# Side-chain replacements in a nanobody against UPF0235 protein ENN21_09055

The surface this nanobody covers on UPF0235 protein ENN21_09055, from an unclassified Spirochaetota bacterium, consists of a helix lying beside two strands and the loop that joins them. It mixes aliphatic side chains with charged ones, many of them acidic. The structures and binding effects described here come from a prediction model, so they are plausible estimates and have not been measured.

Target sequence: MLPVYRCRPMNNMIMVDIIVSPKSSRQGVRLDDSGRIKVYLNSPPVDGKANEECLKLLSKTLGVAKTMISIERGASGRKKTLKIFGISREELAERIGKADLKK

Starting nanobody sequence: QVQLVESGGGLVQAGGSLRLSCAASGITFRVYSMAWYRQDPGKQRALVARITRRGNTTYDDSVKGRFTISRDNAKNTVHLQMNSLKPEDTAVYYCNADSLVVEKNYWGQGTQVTVSS

A model of the two together, with the target as the first chain:
């Protein structure tokens, strides 16, 4: 594999809005019926802990390094705007959308 | 290279039925809301039926009880079953795909439906 393809700066930066639900019995990332991103966390609503779990969960779900995800707005609130590098909106939607078809 | 390809239009007698199909490629189909619109000459496209990602449906009042929208996420298709057709249903019908998370909206080329008396 040629790492040059991965080391080049990617201009596919996206800004996405999410809604976080802390203290959930189930951890996960989902799309609701209208296409909004919902993030369910086990951590209590102490901003530092929930934010850390959120970034870790999104990194795992989206397959991008945590350093590629930052909180631009709403660090202390449930509604957050994220900046994400290294993934397109279509790729993001694909990876999250699999869980939305659960029964 | 997104494509929405409609089929199943044609000429039918009043009281008859048609089944429109739309095959989607180049998108992550399951994250899109799908819809059928109609267009009369010189007018804007009007919503006929919509189906959300999770299967919730909405219909224009003029087609409720006669038309049924459905989707098959495994085959990347959306359908419009058109029963009890009337001459007023004559129009070009368009497939539409819309996604908030992807921030994209796509249209097919349209298929003619003509209902004769």

Numbering runs sequentially along each chain and follows no antibody scheme. In the starting model, CDR1 lies along the target helix, CDR2 meets the strand and loop from target Leu31 to Asp33, and CDR3 reaches target Leu31, Ile37, Arg89 and Glu90. Each candidate is made from the best design so far, called the template, and is compared with it.

1. The first replacement is V101L in CDR3, where the valine rests against target Leu31 and Ile37 and its backbone hydrogen-bonds to Arg89. The change is predicted to improve binding, and this candidate becomes the template. Leucine keeps those contacts and also reaches target Leu92 and Ala93, probably filling the hydrophobic space between strands and helix more completely. Elsewhere, binder Thr28 gives up its hydrogen bonding to target Glu90.

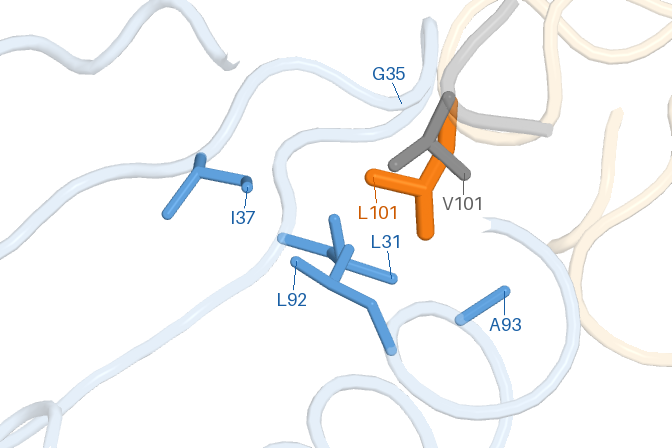
V101L among target Leu31, Ile37, Leu92 and Ala93, with the old side chain in gray, the new one in orange and target residues in blue. The close-ups each come from a single predicted structure, whose polar contacts are dashed; the text follows the consensus of the predictions, so the two can differ.

2. Binder Glu103 lies against target Arg89 and forms a salt bridge with it. E103V scores below the template and is dropped. Valine still touches the arginine but offers nothing to its charged group, which is the likely cost.

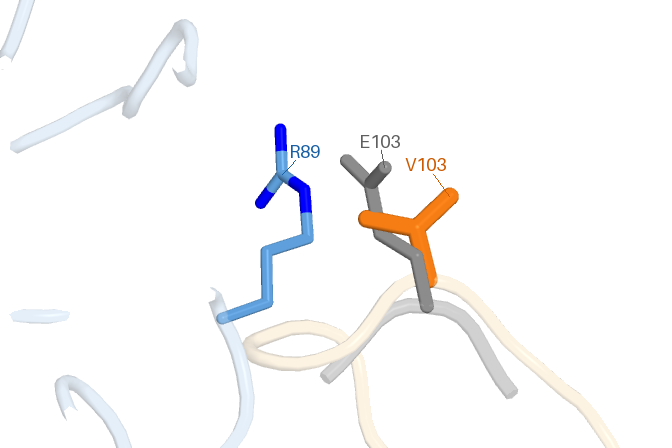
E103V beside target Arg89.

3. T28D changes a CDR1 threonine that now only grazes target Glu94. The modelled interaction gets much weaker, so the threonine stays. Aspartate makes only glancing contact with target Ala93 and Glu94, which explains little. Repulsion is a reasonable inference, since the new negative charge sits near target Glu90 and Glu94.

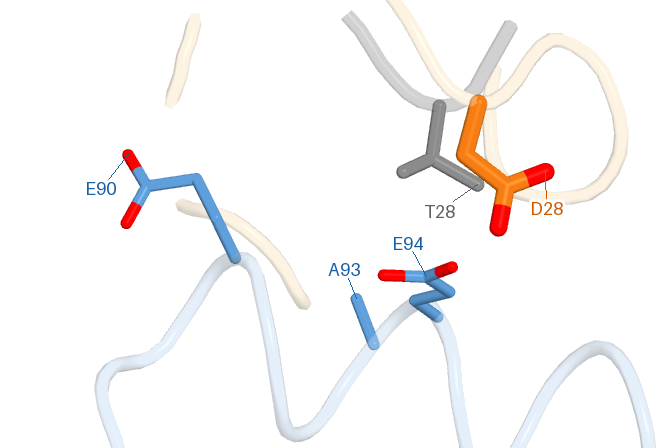
T28D with target Glu90, Ala93 and Glu94.

4. In CDR1, binder Arg30 leans on Gly97 and Leu101 of the target helix. The candidate carrying R30T comes out about level in the prediction, and the template is unchanged. Threonine has no lasting contact with the target, suggesting that the arginine's packing is worth little in this template.

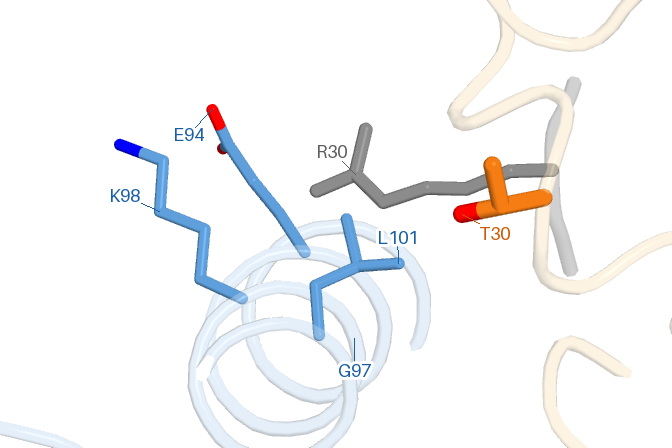
R30T with target Glu94, Gly97, Lys98 and Leu101.

5. V102W puts a tryptophan in CDR3 where valine sits against target Glu90. It is expected to hurt binding badly and is not kept. The model no longer settles on a reliable placement for the nanobody, so new contacts cannot be read from it. The indole may simply be too bulky this close to the helix.

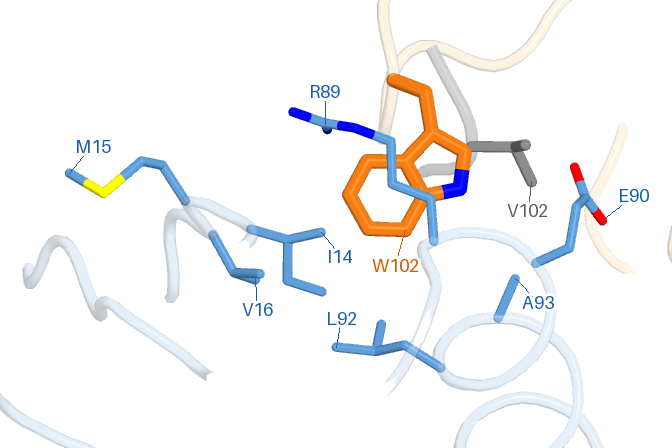
V102W with target residues including Arg89, Glu90, Leu92 and Ala93.

6. R53K alters a CDR2 arginine that touches target Leu31 and Asp33, hydrogen-bonds to the backbone of Asp32 and pairs with Asp100. The candidate comes out behind in the prediction and is set aside. Lysine keeps the packing and bonds to the backbone of target Asp32 and Asp33, but the salt bridge is gone. Losing it with nothing gained elsewhere may account for the result.

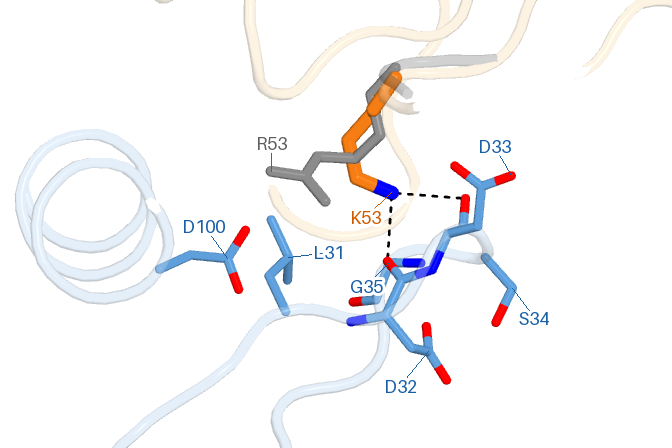
R53K with target Leu31, Asp32, Asp33 and Asp100.

7. This candidate combines R53N and E103Q, replacing the binder's salt-bridge partners for target Asp100 and Arg89, respectively. It scores above the template, and both replacements are carried forward. Asn53 retains the hydrogen bond to the backbone of target Asp32, while Gln103 lies against target Arg89 and hydrogen-bonds to it. Binder Arg30 now pairs with target Asp100, and binder Leu101 extends its packing to target Ile96. A shorter residue at 53 may let its neighbours settle more favorably, but neither replacement can be credited alone.

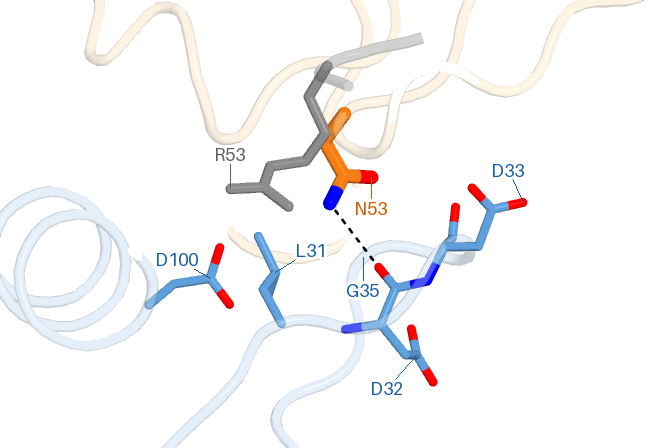
R53N with target Leu31, Asp32, Asp33 and Asp100.

8. Q103Y exchanges the new glutamine, with its packing and hydrogen bond to target Arg89, for an aromatic residue. This is predicted to impair binding severely, and glutamine is retained. Tyrosine touches the arginine without hydrogen-bonding to it. Taken with the valine result, this suggests that the position needs a suitably placed polar group as well as contact.

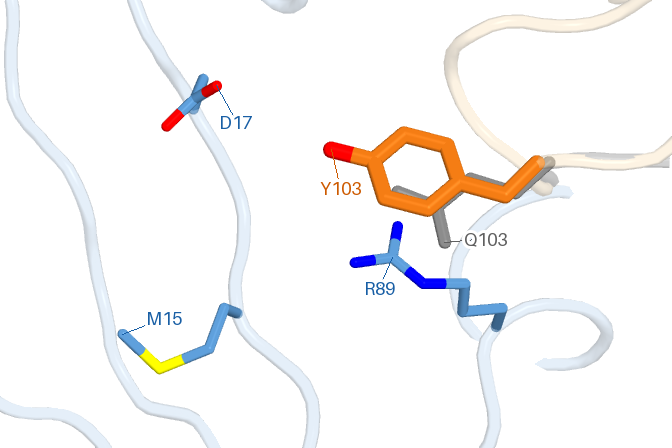
Q103Y with target Met15, Asp17 and Arg89.

9. R30L revisits binder Arg30, which now pairs with target Asp100 and bonds to the backbone of Gly97, besides touching target Gly97 and Leu101. The modelled interaction gets weaker, and the template stands. Leucine keeps only the packing against Gly97, and renewed hydrogen bonding from binder Thr28 to target Glu90 does not compensate. The arginine seems to matter more now that it has polar partners than it did in candidate 4.

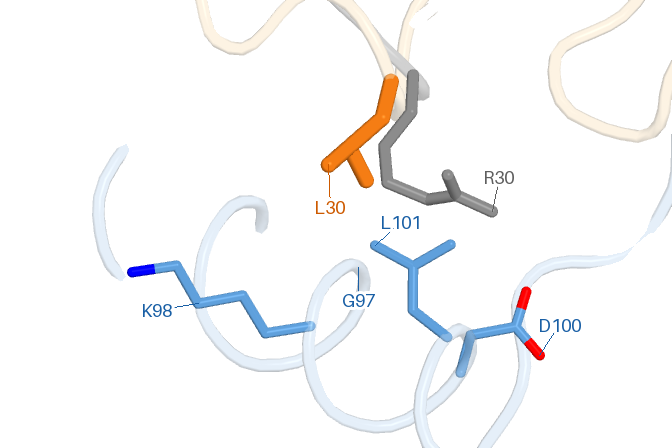
R30L with target Gly97, Lys98, Asp100 and Leu101.

10. Binder Val31 makes a hydrophobic contact with target Leu31, and V31Q puts a longer, polar side chain there. The candidate scores far below the template and is discarded. Its docking is too uncertain to interpret, though an amide on a longer arm plausibly fits poorly against the leucine.

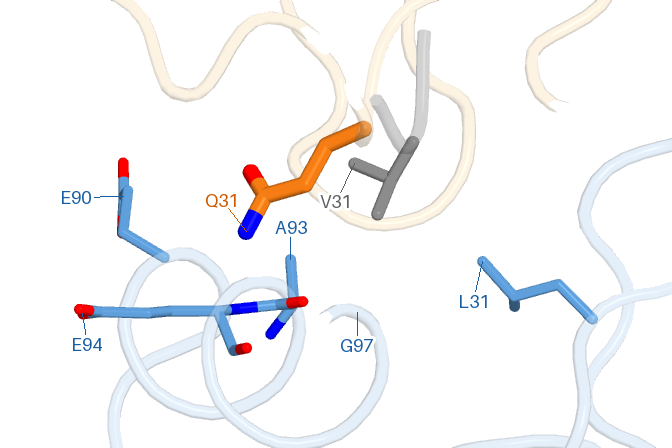
V31Q with target Leu31, Ala93, Glu94 and Gly97.

11. V31T replaces the same valine, on target Leu31, with threonine. Predicted binding is essentially unchanged, and the template keeps valine. Threonine preserves the contact, so a small branched shape appears to count for more here than strictly nonpolar character.

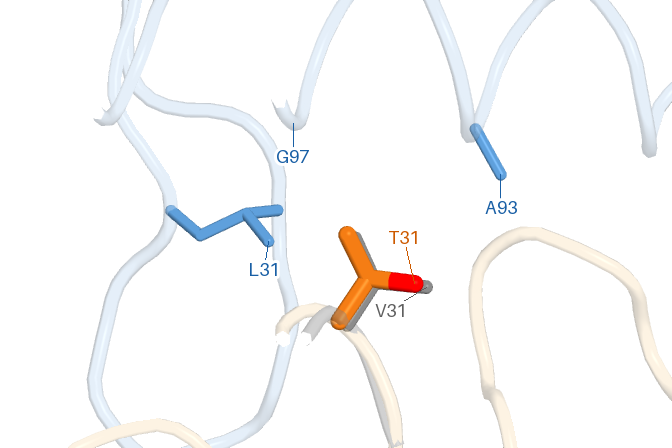
V31T with target Leu31, Ala93 and Gly97.

12. Here V31T is paired with V102M. Binder Val31 contacts target Leu31, while Val102 only brushes target Arg89, Glu90 and Ala93. The pair is expected to hurt binding and is not adopted. Thr31 holds its contact and Met102 packs more fully against those helix residues, but binder Gln103 loses its hydrogen bond to target Arg89. Since V31T alone is neutral, methionine is the likelier cause, perhaps because its bulk disturbs the neighbouring glutamine.

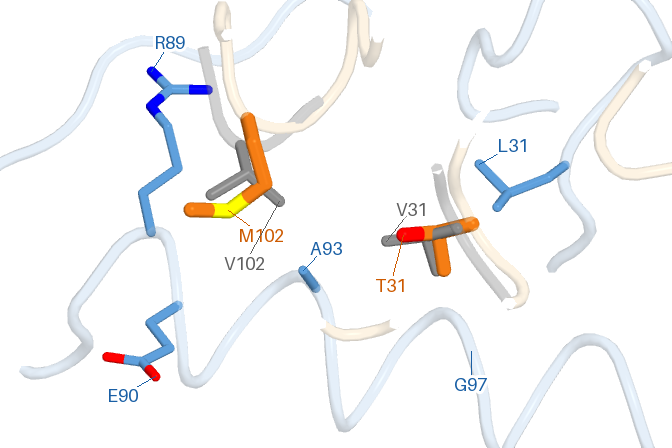
V102M and V31T with target Leu31, Arg89, Glu90 and Ala93.

13. R54I changes a CDR2 arginine that bonds to the backbone of target Leu31, lies across Asp32 and Asp33, and forms a salt bridge with Asp100. The candidate comes out far behind in the prediction, so arginine stays. No dependable binding geometry emerges. Isoleucine can supply neither the charge nor side-chain hydrogen bonds, and presumably suits this acidic patch poorly.

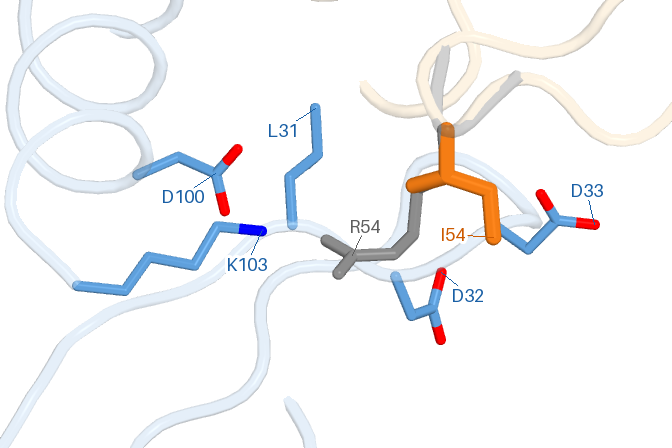
R54I, overlaid on the template's pose, with target Leu31, Asp32, Asp33 and Asp100.

14. N53A and L100Q are made together. Binder Asn53 bonds to the backbone of target Asp32, whereas binder Leu100 just skims target Ser34. The modelled interaction gets much weaker, and neither is kept. Ala53 has no stable contact, and Gln100 only grazes target Ser34 and Arg36. The missing hydrogen bond is an appealing explanation, but the two effects cannot be separated.

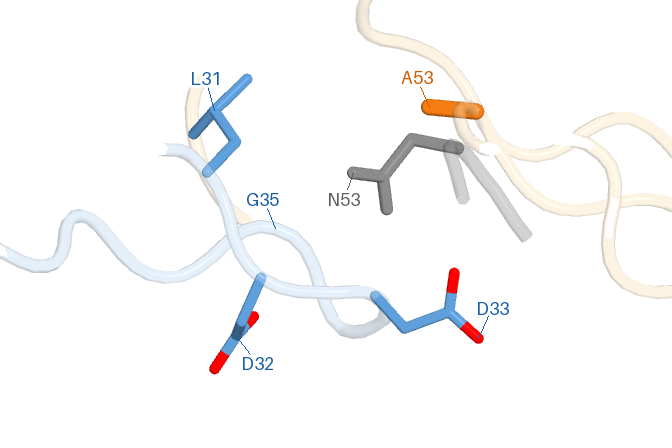
N53A with target Leu31, Asp32, Asp33 and Gly35.

15. T52S and R54Y both fall in CDR2, where Thr52 touches and hydrogen-bonds to target Asp33, and Arg54 links the target's strand and loop to Asp100. Together they are predicted to impair binding greatly, leaving the template as it is. Ser52 keeps the hydrogen bond but loses the packing. Tyr54 reproduces much of the arginine's contact, with a neutral hydrogen bond to target Asp100 in place of the salt bridge. A need for positive charge at 54 would fit both this and R54I, although the serine may contribute.

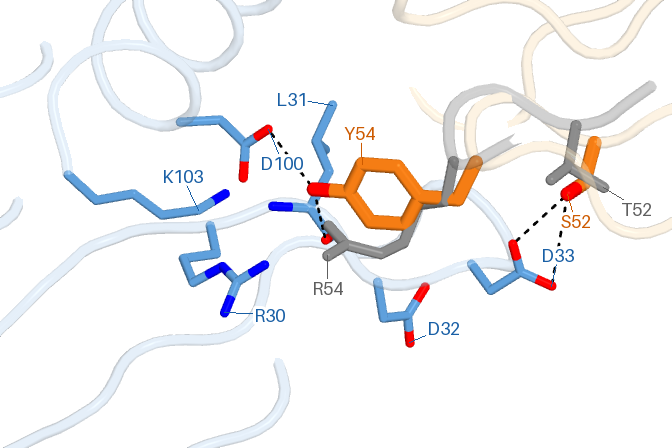
R54Y and T52S with target Arg30, Leu31, Asp32, Asp33 and Asp100.

16. N53K places a long, basic side chain where asparagine bonds to the backbone of target Asp32. It scores far below the template and is dropped. Lysine itself is well connected, touching target Leu31 and Asp33, bonding to the Leu31 backbone and pairing with Asp100. However, binder Arg30, Asn56 and Leu101 lose their packing against target Gly97, Asp33 and Ile96, respectively. The local gain seems to come at the expense of the wider fit.

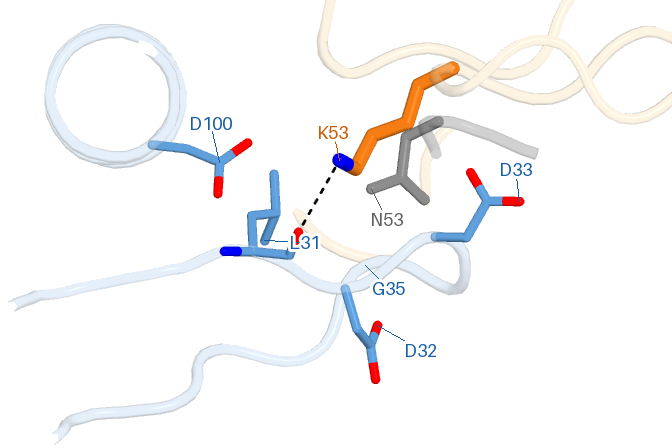
N53K with target Leu31, Asp32, Asp33 and Asp100.

17. T28S and N53R change the threonine resting on target Glu94 and the asparagine bonded to the backbone of target Asp32. The combination is expected to hurt considerably and is not carried forward. Ser28 hydrogen-bonds to target Glu90, and Arg53 engages target Leu31 and Asp100, while binder Arg30 loses its hold on target Gly97 and Asp100. The two arginines may compete for the same aspartate. That would agree with the lysine result in disfavoring a long basic residue here, though the serine's share is unknown.

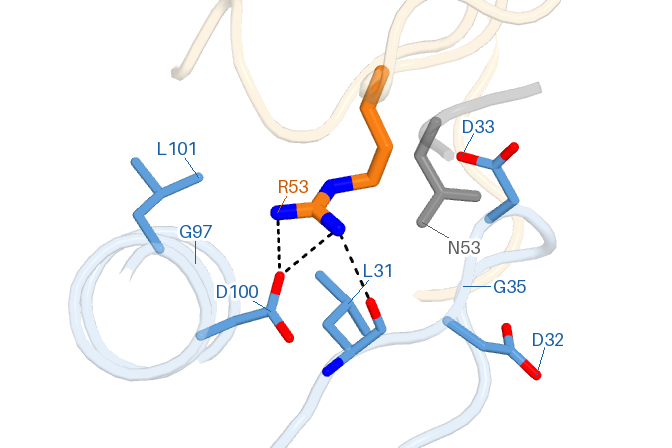
N53R with target Leu31, Asp32, Gly97, Asp100 and Leu101.

18. R30I substitutes a branched hydrocarbon for the arginine that contacts target Gly97, Asp100 and Leu101. The candidate comes out behind in the prediction, and arginine remains. Isoleucine preserves the packing against target Gly97 and Leu101 but forms neither the salt bridge nor the bond to the backbone. As with leucine, those polar interactions are probably what is missed.

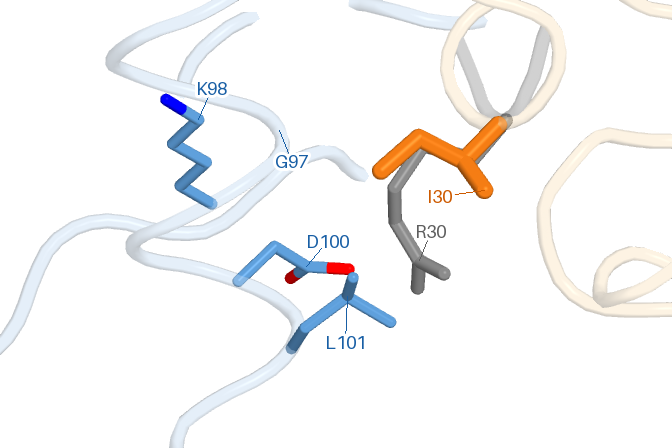
R30I with target Gly97, Lys98, Asp100 and Leu101.

19. D98Y replaces a CDR3 aspartate that has no persistent contact with the target. It is predicted to improve binding and joins the template. Tyrosine makes no steady contact either, but binder Lys104 gains a salt bridge to target Glu90, while binder Arg30 loses its packing against target Gly97. The effect appears indirect: removing a negative charge may free the lysine, or the ring may alter how the loop sits.

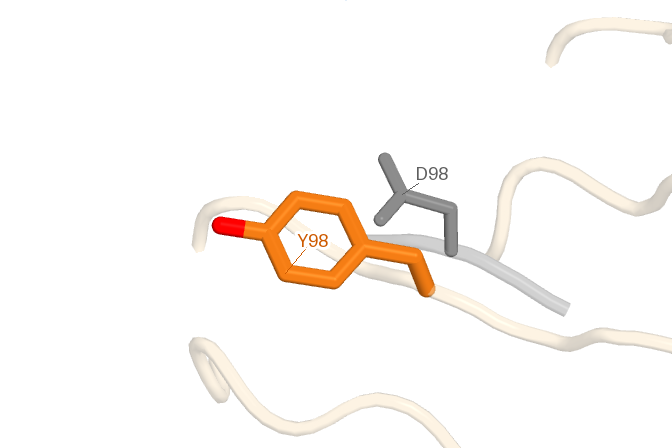
D98Y, with no target residue near enough to be drawn.

The best design overall is candidate 19, which carries R53N, D98Y, V101L and E103Q. It scores far above the starting nanobody, and its interface is predicted with confidence.

Final nanobody sequence: QVQLVESGGGLVQAGGSLRLSCAASGITFRVYSMAWYRQDPGKQRALVARITNRGNTTYDDSVKGRFTISRDNAKNTVHLQMNSLKPEDTAVYYCNAYSLLVQKNYWGQGTQVTVSS

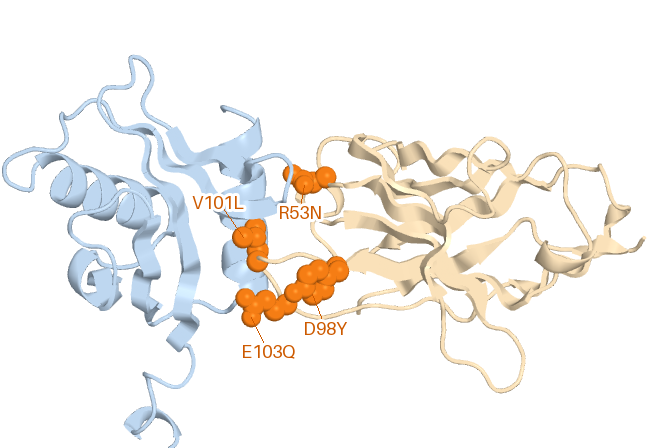
The whole final complex, with the target in pale blue, the binder in pale orange and side chains that differ from the start as orange spheres.

Against this target, the predictions favor a hydrophobic anchor surrounded by well-placed polar groups. The anchor is leucine at binder position 101, seated among target Leu31, Ile37, Leu92, Ala93 and Ile96. Small branched residues suit the positions nearby, with valine or threonine at 31 and valine at 102. Arginines at binder positions 30 and 54 pair with target Asp100 and bond to the target backbone, and in that arrangement a compact asparagine is preferred at 53. Binder position 103 does best with a flexible polar residue beside target Arg89, although the glutamine only packs there in the final model. Tyrosine is favored over aspartate at binder position 98, possibly because it helps Lys104 pair with target Glu90.

The predictions argue against an acid at binder position 28, glutamine at 31, larger side chains at 102, valine or tyrosine at 103, and hydrophobic or aromatic substitutes for the arginines that engage target Asp100. Once those arginines are in place, they also disfavor a long basic residue at 53, even one that makes a salt bridge of its own.